# Mutating a nanobody against a PqqD family protein from Runella

The binding site on this PqqD family protein from Runella poses a mixed chemical problem. It combines a strand, whose backbone offers hydrogen bonds, with a helical surface where leucines lie beside acidic residues. A binder has to cover the greasy parts without stranding polar groups away from both water and a partner.

Target sequence: MDISPTQKFKLSSNQVSSSLDNETIILNHDAGVYYGLDEVGTLVWEQLQQNPATVEELTKVIVEEFDIDESTCENDIKALLKELMDEKLVEPVY

Starting nanobody (VHH): EVQLLESGGGLVQAGDSLRLSCAASGRTSDIYAMGWFRQAPGKEREFVAAIRIGSRLTYYADSVKGRFTISRDNAKNTVYLQMNSLKPEDTAIYYCAAQGEENRGSPPLESSYAYWGQGTQVTVSS

Folding the sequences together gives this model.
């Protein structure tokens, strides 16, 4: 599934999360499984906690905090958002 | 084909920690997720933890909440399971498993894993 450059994403409401040591743990109330995010994923998650965002907006934030090639970062964020959408932790904003 | 080799199991006391390793070899570029399942005597094999390779999203069973951490070393195609605050009920054979390209099922779902290691015994005495 393609992600449009202008597509904004937001966190789903049916979850709770907690961050410690630049990592995040997420519980989906419906799934009975909980999820973990590394340092990069945590910053993505924290940005979405503040406001819906596009891949471009998230990439900009991540490359400022981490020494990651912008193209690689963008691809990693797309992969993460796709997985989070598949797990119903993130939703597109229309 | 993908081959998986577990190591790090052993006998420990309740409250101790262990770190399991699973090294993948063969066609490792085809791996979409790696994870751990365990089987205690007389019980069905159950999901423990997994990591999706591309997204680096990790998944954990409720029973290991806050005690176990899965991580991956991309350079070595190796995943680790850090097991802290071990309990006697964690006693089991721990199996490393991997999802291939053609089976992209949910990481907690056992039937989505095509490749399996031989298992490593973890025994936690009280």

Nothing here is measured in a laboratory: the structures are predicted, and each effect is judged from a model's assessment of the interface. Numbering runs sequentially along each chain and follows no antibody scheme. Every candidate mutates the baseline, meaning the best nanobody so far.

1. The CDR2 mutation p.Arg52Tyr is strongly disfavored by the calculation. Arg52 forms a salt bridge with Glu83 on the target's helix, whereas tyrosine only rests against it. The nanobody's Tyr59 also loses its hydrogen bond to that glutamate, although its Ser55 gains one. A rigid ring may disturb the polar groups gathered here.

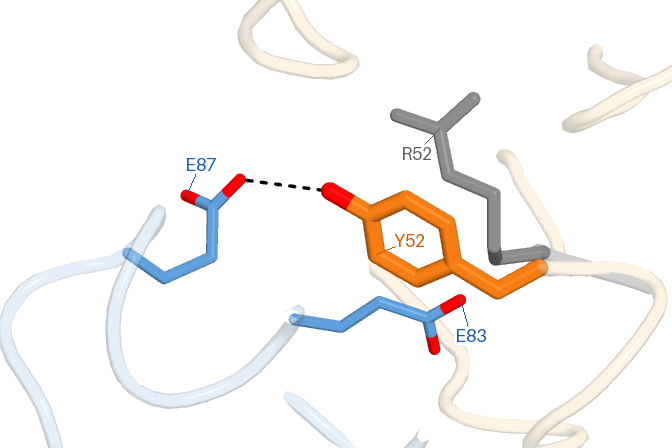
Close-up of p.Arg52Tyr with target Glu83 and Glu87, showing the old side chain in gray, the new one in orange and target residues in blue. Only one of the repeated predictions is pictured each time, with dashes for its possible hydrogen bonds; the text counts only contacts that most of the models share.

2. With p.Leu57Thr, also in CDR2, predicted affinity decreases sharply. Leu57 spans the target's strand and helix, touching Tyr35, Leu37, Glu83 and Leu84, while the mutant cannot be placed reliably. Threonine is probably too short and polar to fill this largely hydrophobic space.

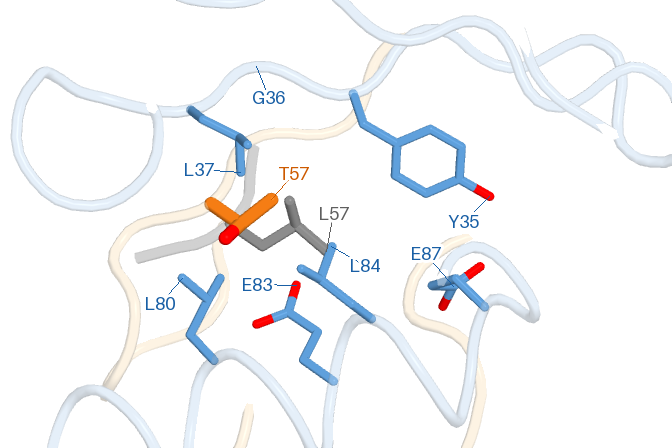
The p.Leu57Thr site among target Tyr35, Leu37, Glu83 and Leu84.

3. Together, p.Ser55Thr and p.Thr58Gln in CDR2 are expected to help. Thr55, one methyl group larger than serine, keeps the contacts with target Leu80 and Glu83, reaches target Ala79 and hydrogen-bonds to the glutamate. Gln58 retains the backbone pairing with target Gly36 and trades a second hydrogen bond for packing. The nanobody loses a salt bridge to target Asp76 and a hydrogen bond to target Glu87. Closer packing may outweigh those losses, though neither mutation can be credited alone. Both enter the baseline.

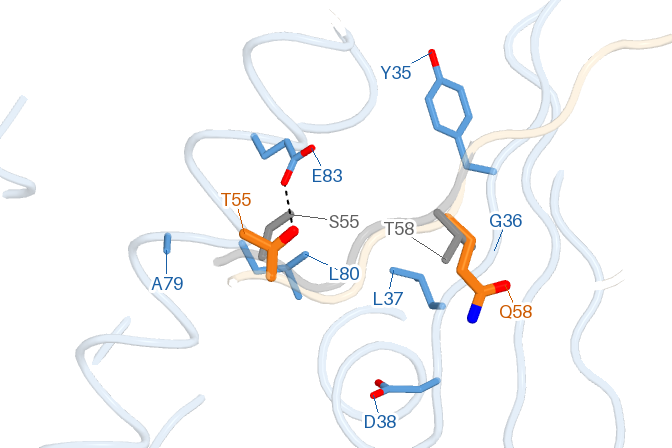
Mutations p.Ser55Thr and p.Thr58Gln with target Gly36, Ala79, Leu80 and Glu83.

4. The calculation heavily disfavors p.Leu57Phe. Leucine's fit between the target's strand and helix gives way to an uncertain binding arrangement. Since phenylalanine is also hydrophobic, size and shape seem to matter here as well.

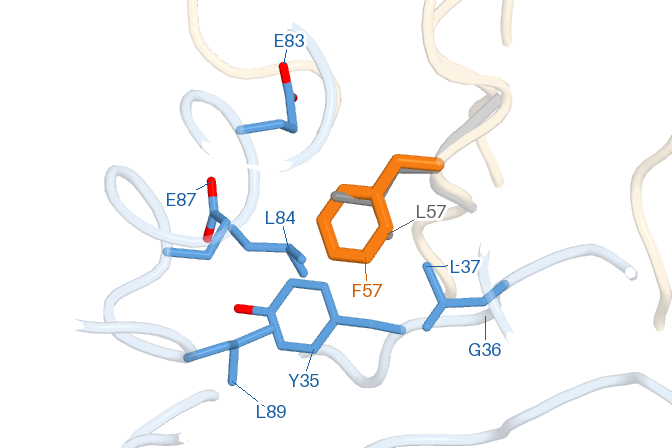
View of p.Leu57Phe beside target Tyr35, Leu37, Glu83 and Leu84.

5. Combining p.Thr55Ile with p.Gln58Met greatly decreases predicted affinity. Isoleucine covers the same helical residues as threonine but has no hydroxyl to bond with target Glu83. Methionine preserves the contacts with target Gly36, while the nanobody's Leu57 loses touch with target Tyr35. Either loss of polarity could be responsible.

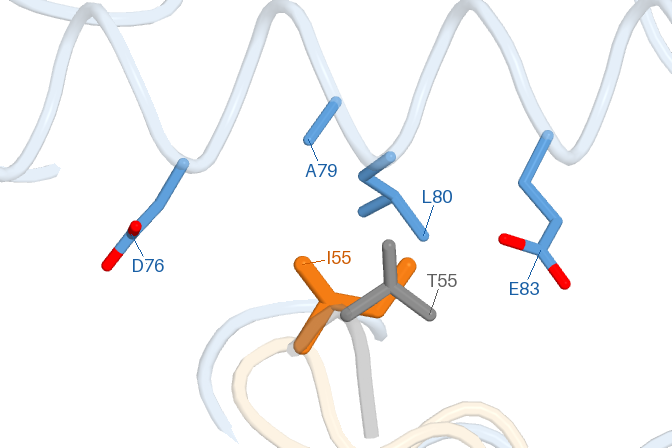
Close-up of p.Thr55Ile with target Ala79, Leu80 and Glu83.

6. The pair p.Arg52Ile and p.Leu57Lys is expected to hurt badly. No dependable complex emerges. The first mutation removes a polar partner of target Glu83, and the second puts a charge where leucine meets target Leu37 and Leu84. Their effects cannot be separated.

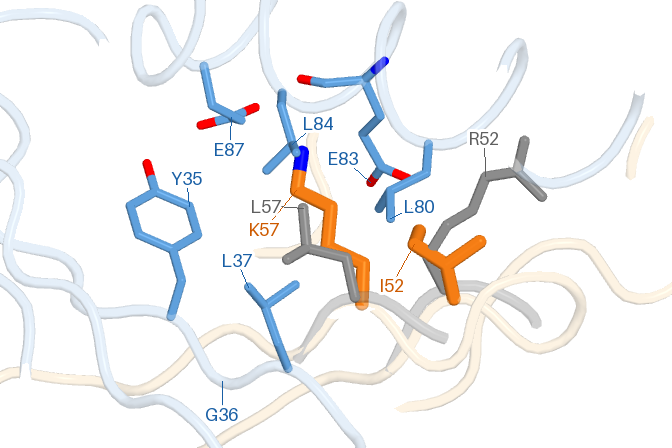
Mutations p.Arg52Ile and p.Leu57Lys laid onto the baseline's pose, with target Leu37, Glu83 and Leu84.

7. Predicted affinity falls steeply with p.Gln58Leu. Like glutamine, leucine lies against target Gly36 and pairs with its backbone, so the local contacts do not explain the result. Elsewhere, the nanobody's Thr55 leaves target Leu80 and a hydrogen bond to target Tyr34 disappears, while its Arg56 gains contacts with target Val40 and Asp76. The nanobody may be sitting differently.

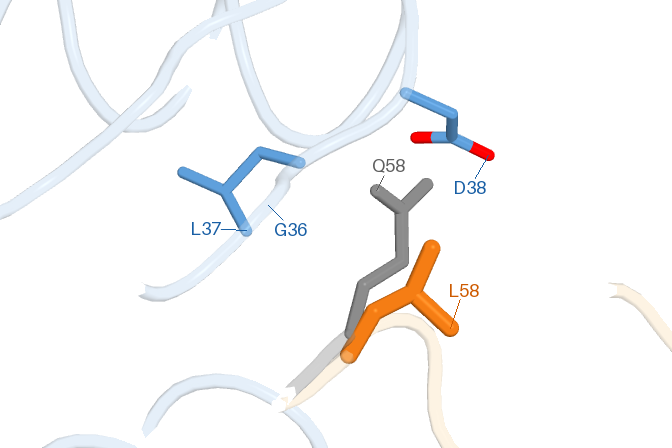
The p.Gln58Leu site next to target Gly36, Leu37 and Asp38.

8. A candidate carrying p.Leu57Ile and p.Tyr59Gly is strongly disfavored. In the baseline, CDR2's Tyr59 lies against target Val33, Tyr35, Glu83 and Glu87, and the mutant has no trustworthy placement. Glycine removes that whole side chain and isoleucine moves the branch point at position 57, so both could spoil the fit.

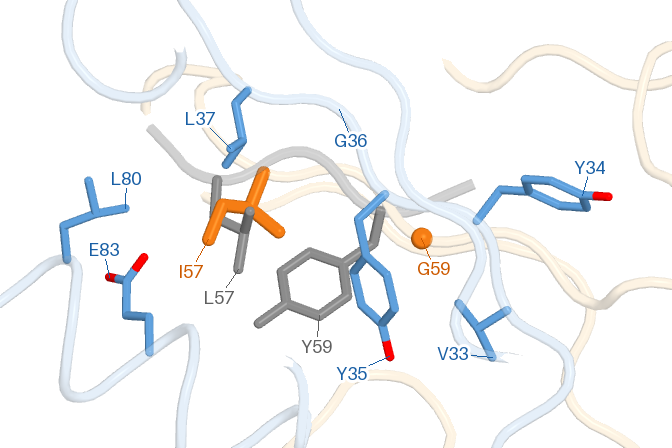
Mutations p.Leu57Ile and p.Tyr59Gly with target Val33, Tyr35, Leu37 and Glu83.

9. On its own, p.Tyr59Met is expected to hurt considerably. Methionine still touches target Val33 and Tyr35, but loses the packing on target Glu83 and Glu87 and the hydrogen bond to the former. Two framework hydrogen bonds to target Tyr34 also go. Tyrosine appears to suit both surfaces, offering a ring to the strand and a hydroxyl to the acidic helix.

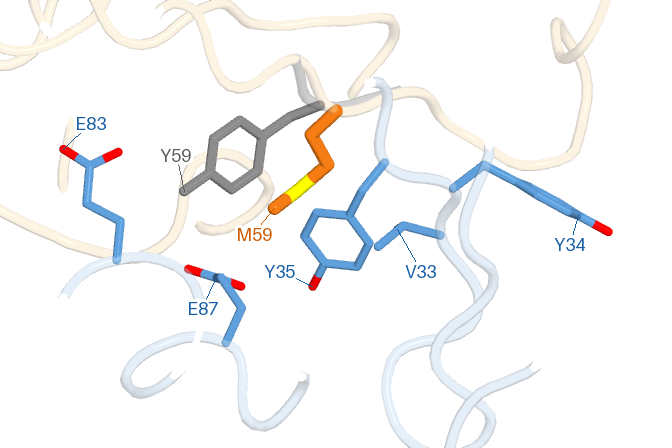
View of p.Tyr59Met with target Val33, Tyr35, Glu83 and Glu87.

10. Introducing p.Leu57Glu causes a large decrease in predicted affinity. The model finds no convincing arrangement to replace leucine's packing. A carboxylate here would probably be costly to bury and be repelled by target Glu83.

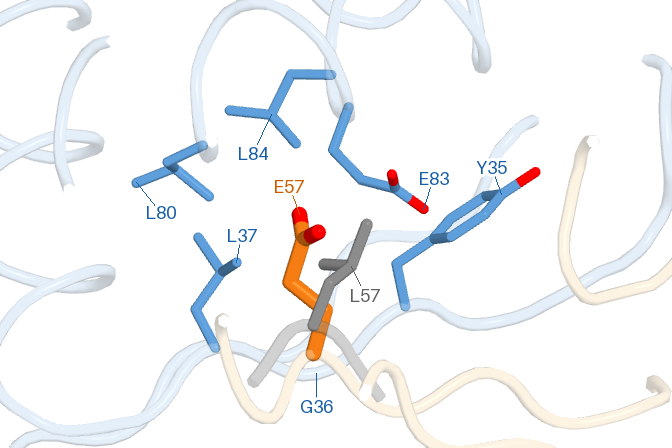
Close-up of p.Leu57Glu among target Leu37, Leu80, Glu83 and Leu84.

11. The opposite charge, p.Leu57Arg, is disfavored by a wide margin. The complex is again too uncertain to read. Despite the nearby target glutamates, a long, charged side chain seems a poor substitute for leucine against target Tyr35 and Leu84.

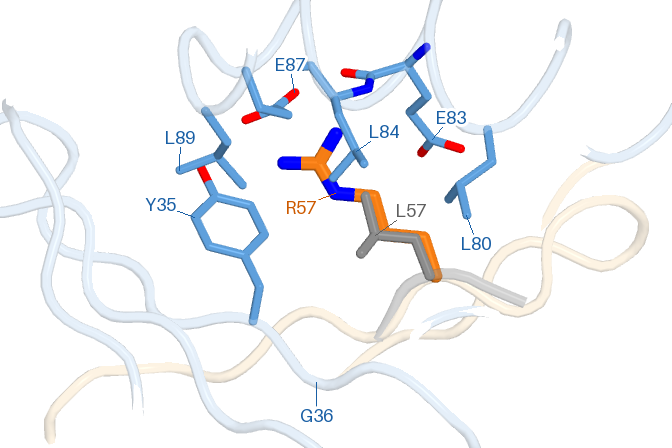
Mutation p.Leu57Arg laid onto the baseline's pose, with target Tyr35, Glu83, Leu84 and Glu87.

12. With p.Gln58Asn and p.Tyr59Phe, predicted affinity drops far below the baseline. Asparagine shortens the side chain beside target Gly36, and phenylalanine lacks the hydroxyl that can bond to target Glu83. Both look conservative, yet no reliable complex is predicted, and the share due to each is unknown.

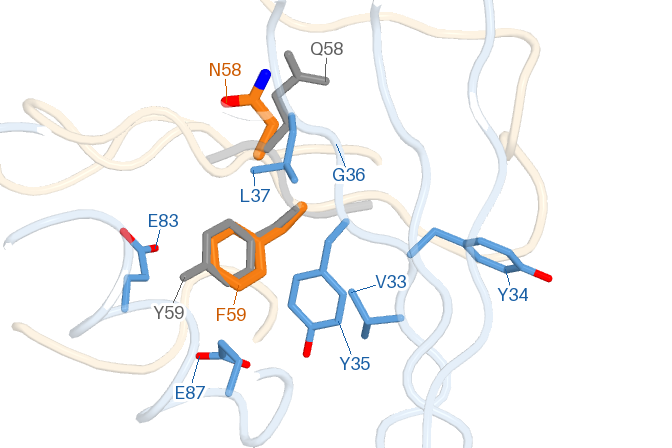
Mutations p.Gln58Asn and p.Tyr59Phe with target Tyr35, Gly36, Glu83 and Glu87.

13. The calculation strongly disfavors p.Leu57Val with p.Tyr59Met. The smaller valine reaches target Leu37 and Glu83 but no longer target Tyr35 or Leu84, and methionine makes no contact with that glutamate. Because Met59 alone is already very costly in candidate 9, valine's own effect remains unclear.

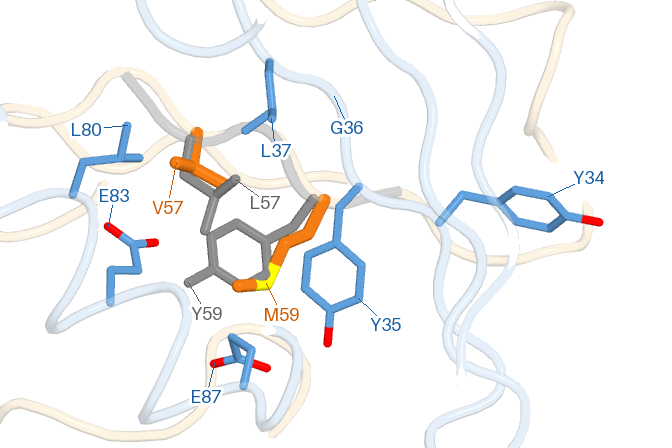
View of p.Leu57Val and p.Tyr59Met beside target Tyr35, Leu37, Glu83 and Glu87.

14. Pairing p.Gln58Thr with p.Tyr59His is expected to hurt greatly. The model cannot settle on a binding geometry. Threonine pairs with target Gly36 in the starting design, so suspicion falls on histidine, which may be too short to reproduce tyrosine's contacts, though it is not tested alone.

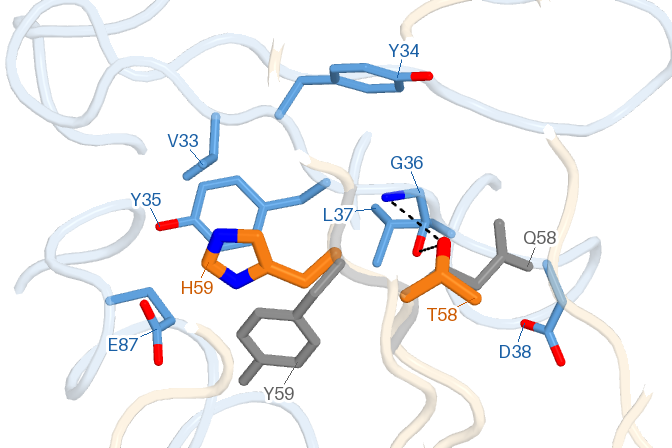
Mutations p.Gln58Thr and p.Tyr59His with target Val33, Tyr35, Gly36 and Glu87.

15. Predicted affinity increases with p.Arg52Ser. A hydrogen bond to target Glu83 replaces arginine's packing and salt bridge, so the positive charge appears dispensable. Set beside the tyrosine of candidate 1, this suggests that a small hydrogen-bond donor fits more easily by this glutamate. Ser52 joins the baseline.

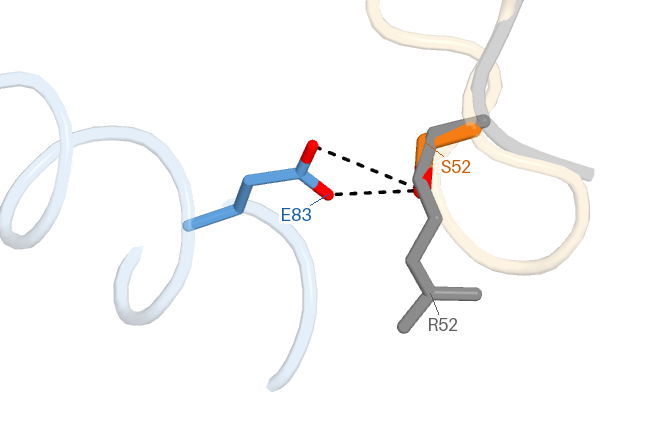
Close-up of p.Arg52Ser with target Glu83.

16. In CDR3, p.Glu102Ser leaves predicted affinity essentially unchanged. Neither side chain makes a lasting contact with the target, which probably explains the indifference, although the framework's hydrogen bonds to target Tyr34 rearrange. The baseline keeps Glu102.

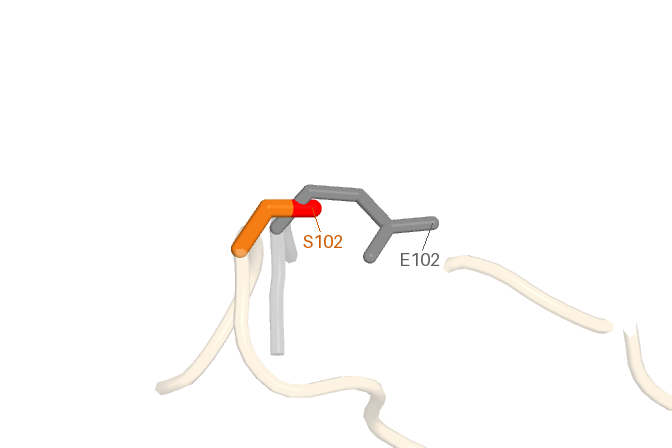
The p.Glu102Ser site, with no target residue near enough to be drawn.

The best design is candidate 15, which carries p.Arg52Ser, p.Ser55Thr and p.Thr58Gln. The calculation favors it far above the starting nanobody and predicts its interface with confidence.

Final sequence: EVQLLESGGGLVQAGDSLRLSCAASGRTSDIYAMGWFRQAPGKEREFVAAISIGTRLQYYADSVKGRFTISRDNAKNTVYLQMNSLKPEDTAIYYCAAQGEENRGSPPLESSYAYWGQGTQVTVSS

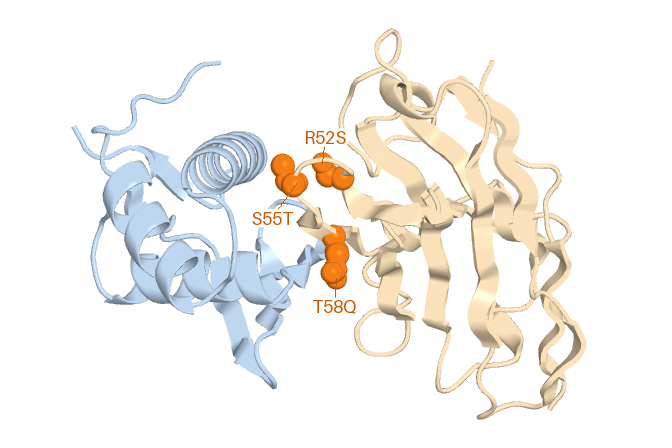
The whole final complex, with the target in pale blue, the nanobody in pale orange and the side chains that differ from the start as orange spheres.

The predictions favor a binder whose CDR2 joins the target's strand to its helix. Along the strand, the nanobody's Gln58 and Tyr60 pair backbone to backbone with target Gly36 and Tyr34, respectively. Framework residues 64 to 66 add contacts with target Tyr34, and CDR3's Pro108 touches target Val33. On the helix, the nanobody's Ser52, Thr55 and Tyr59 surround target Glu83 with hydrogen bonds, while its Arg56 forms a salt bridge with Asp38 in a target loop.

The preferred binder side chains are therefore small hydroxyl-bearing ones at 52 and 55, leucine at 57, glutamine at 58 and tyrosine at 59, with the gains at 55 and 58 seen only as a pair. The predictions argue against charged, small polar or aromatic residues at 57, tyrosine at 52, leucine at 58, making 55 and 58 hydrophobic together, and giving up the tyrosine at 59.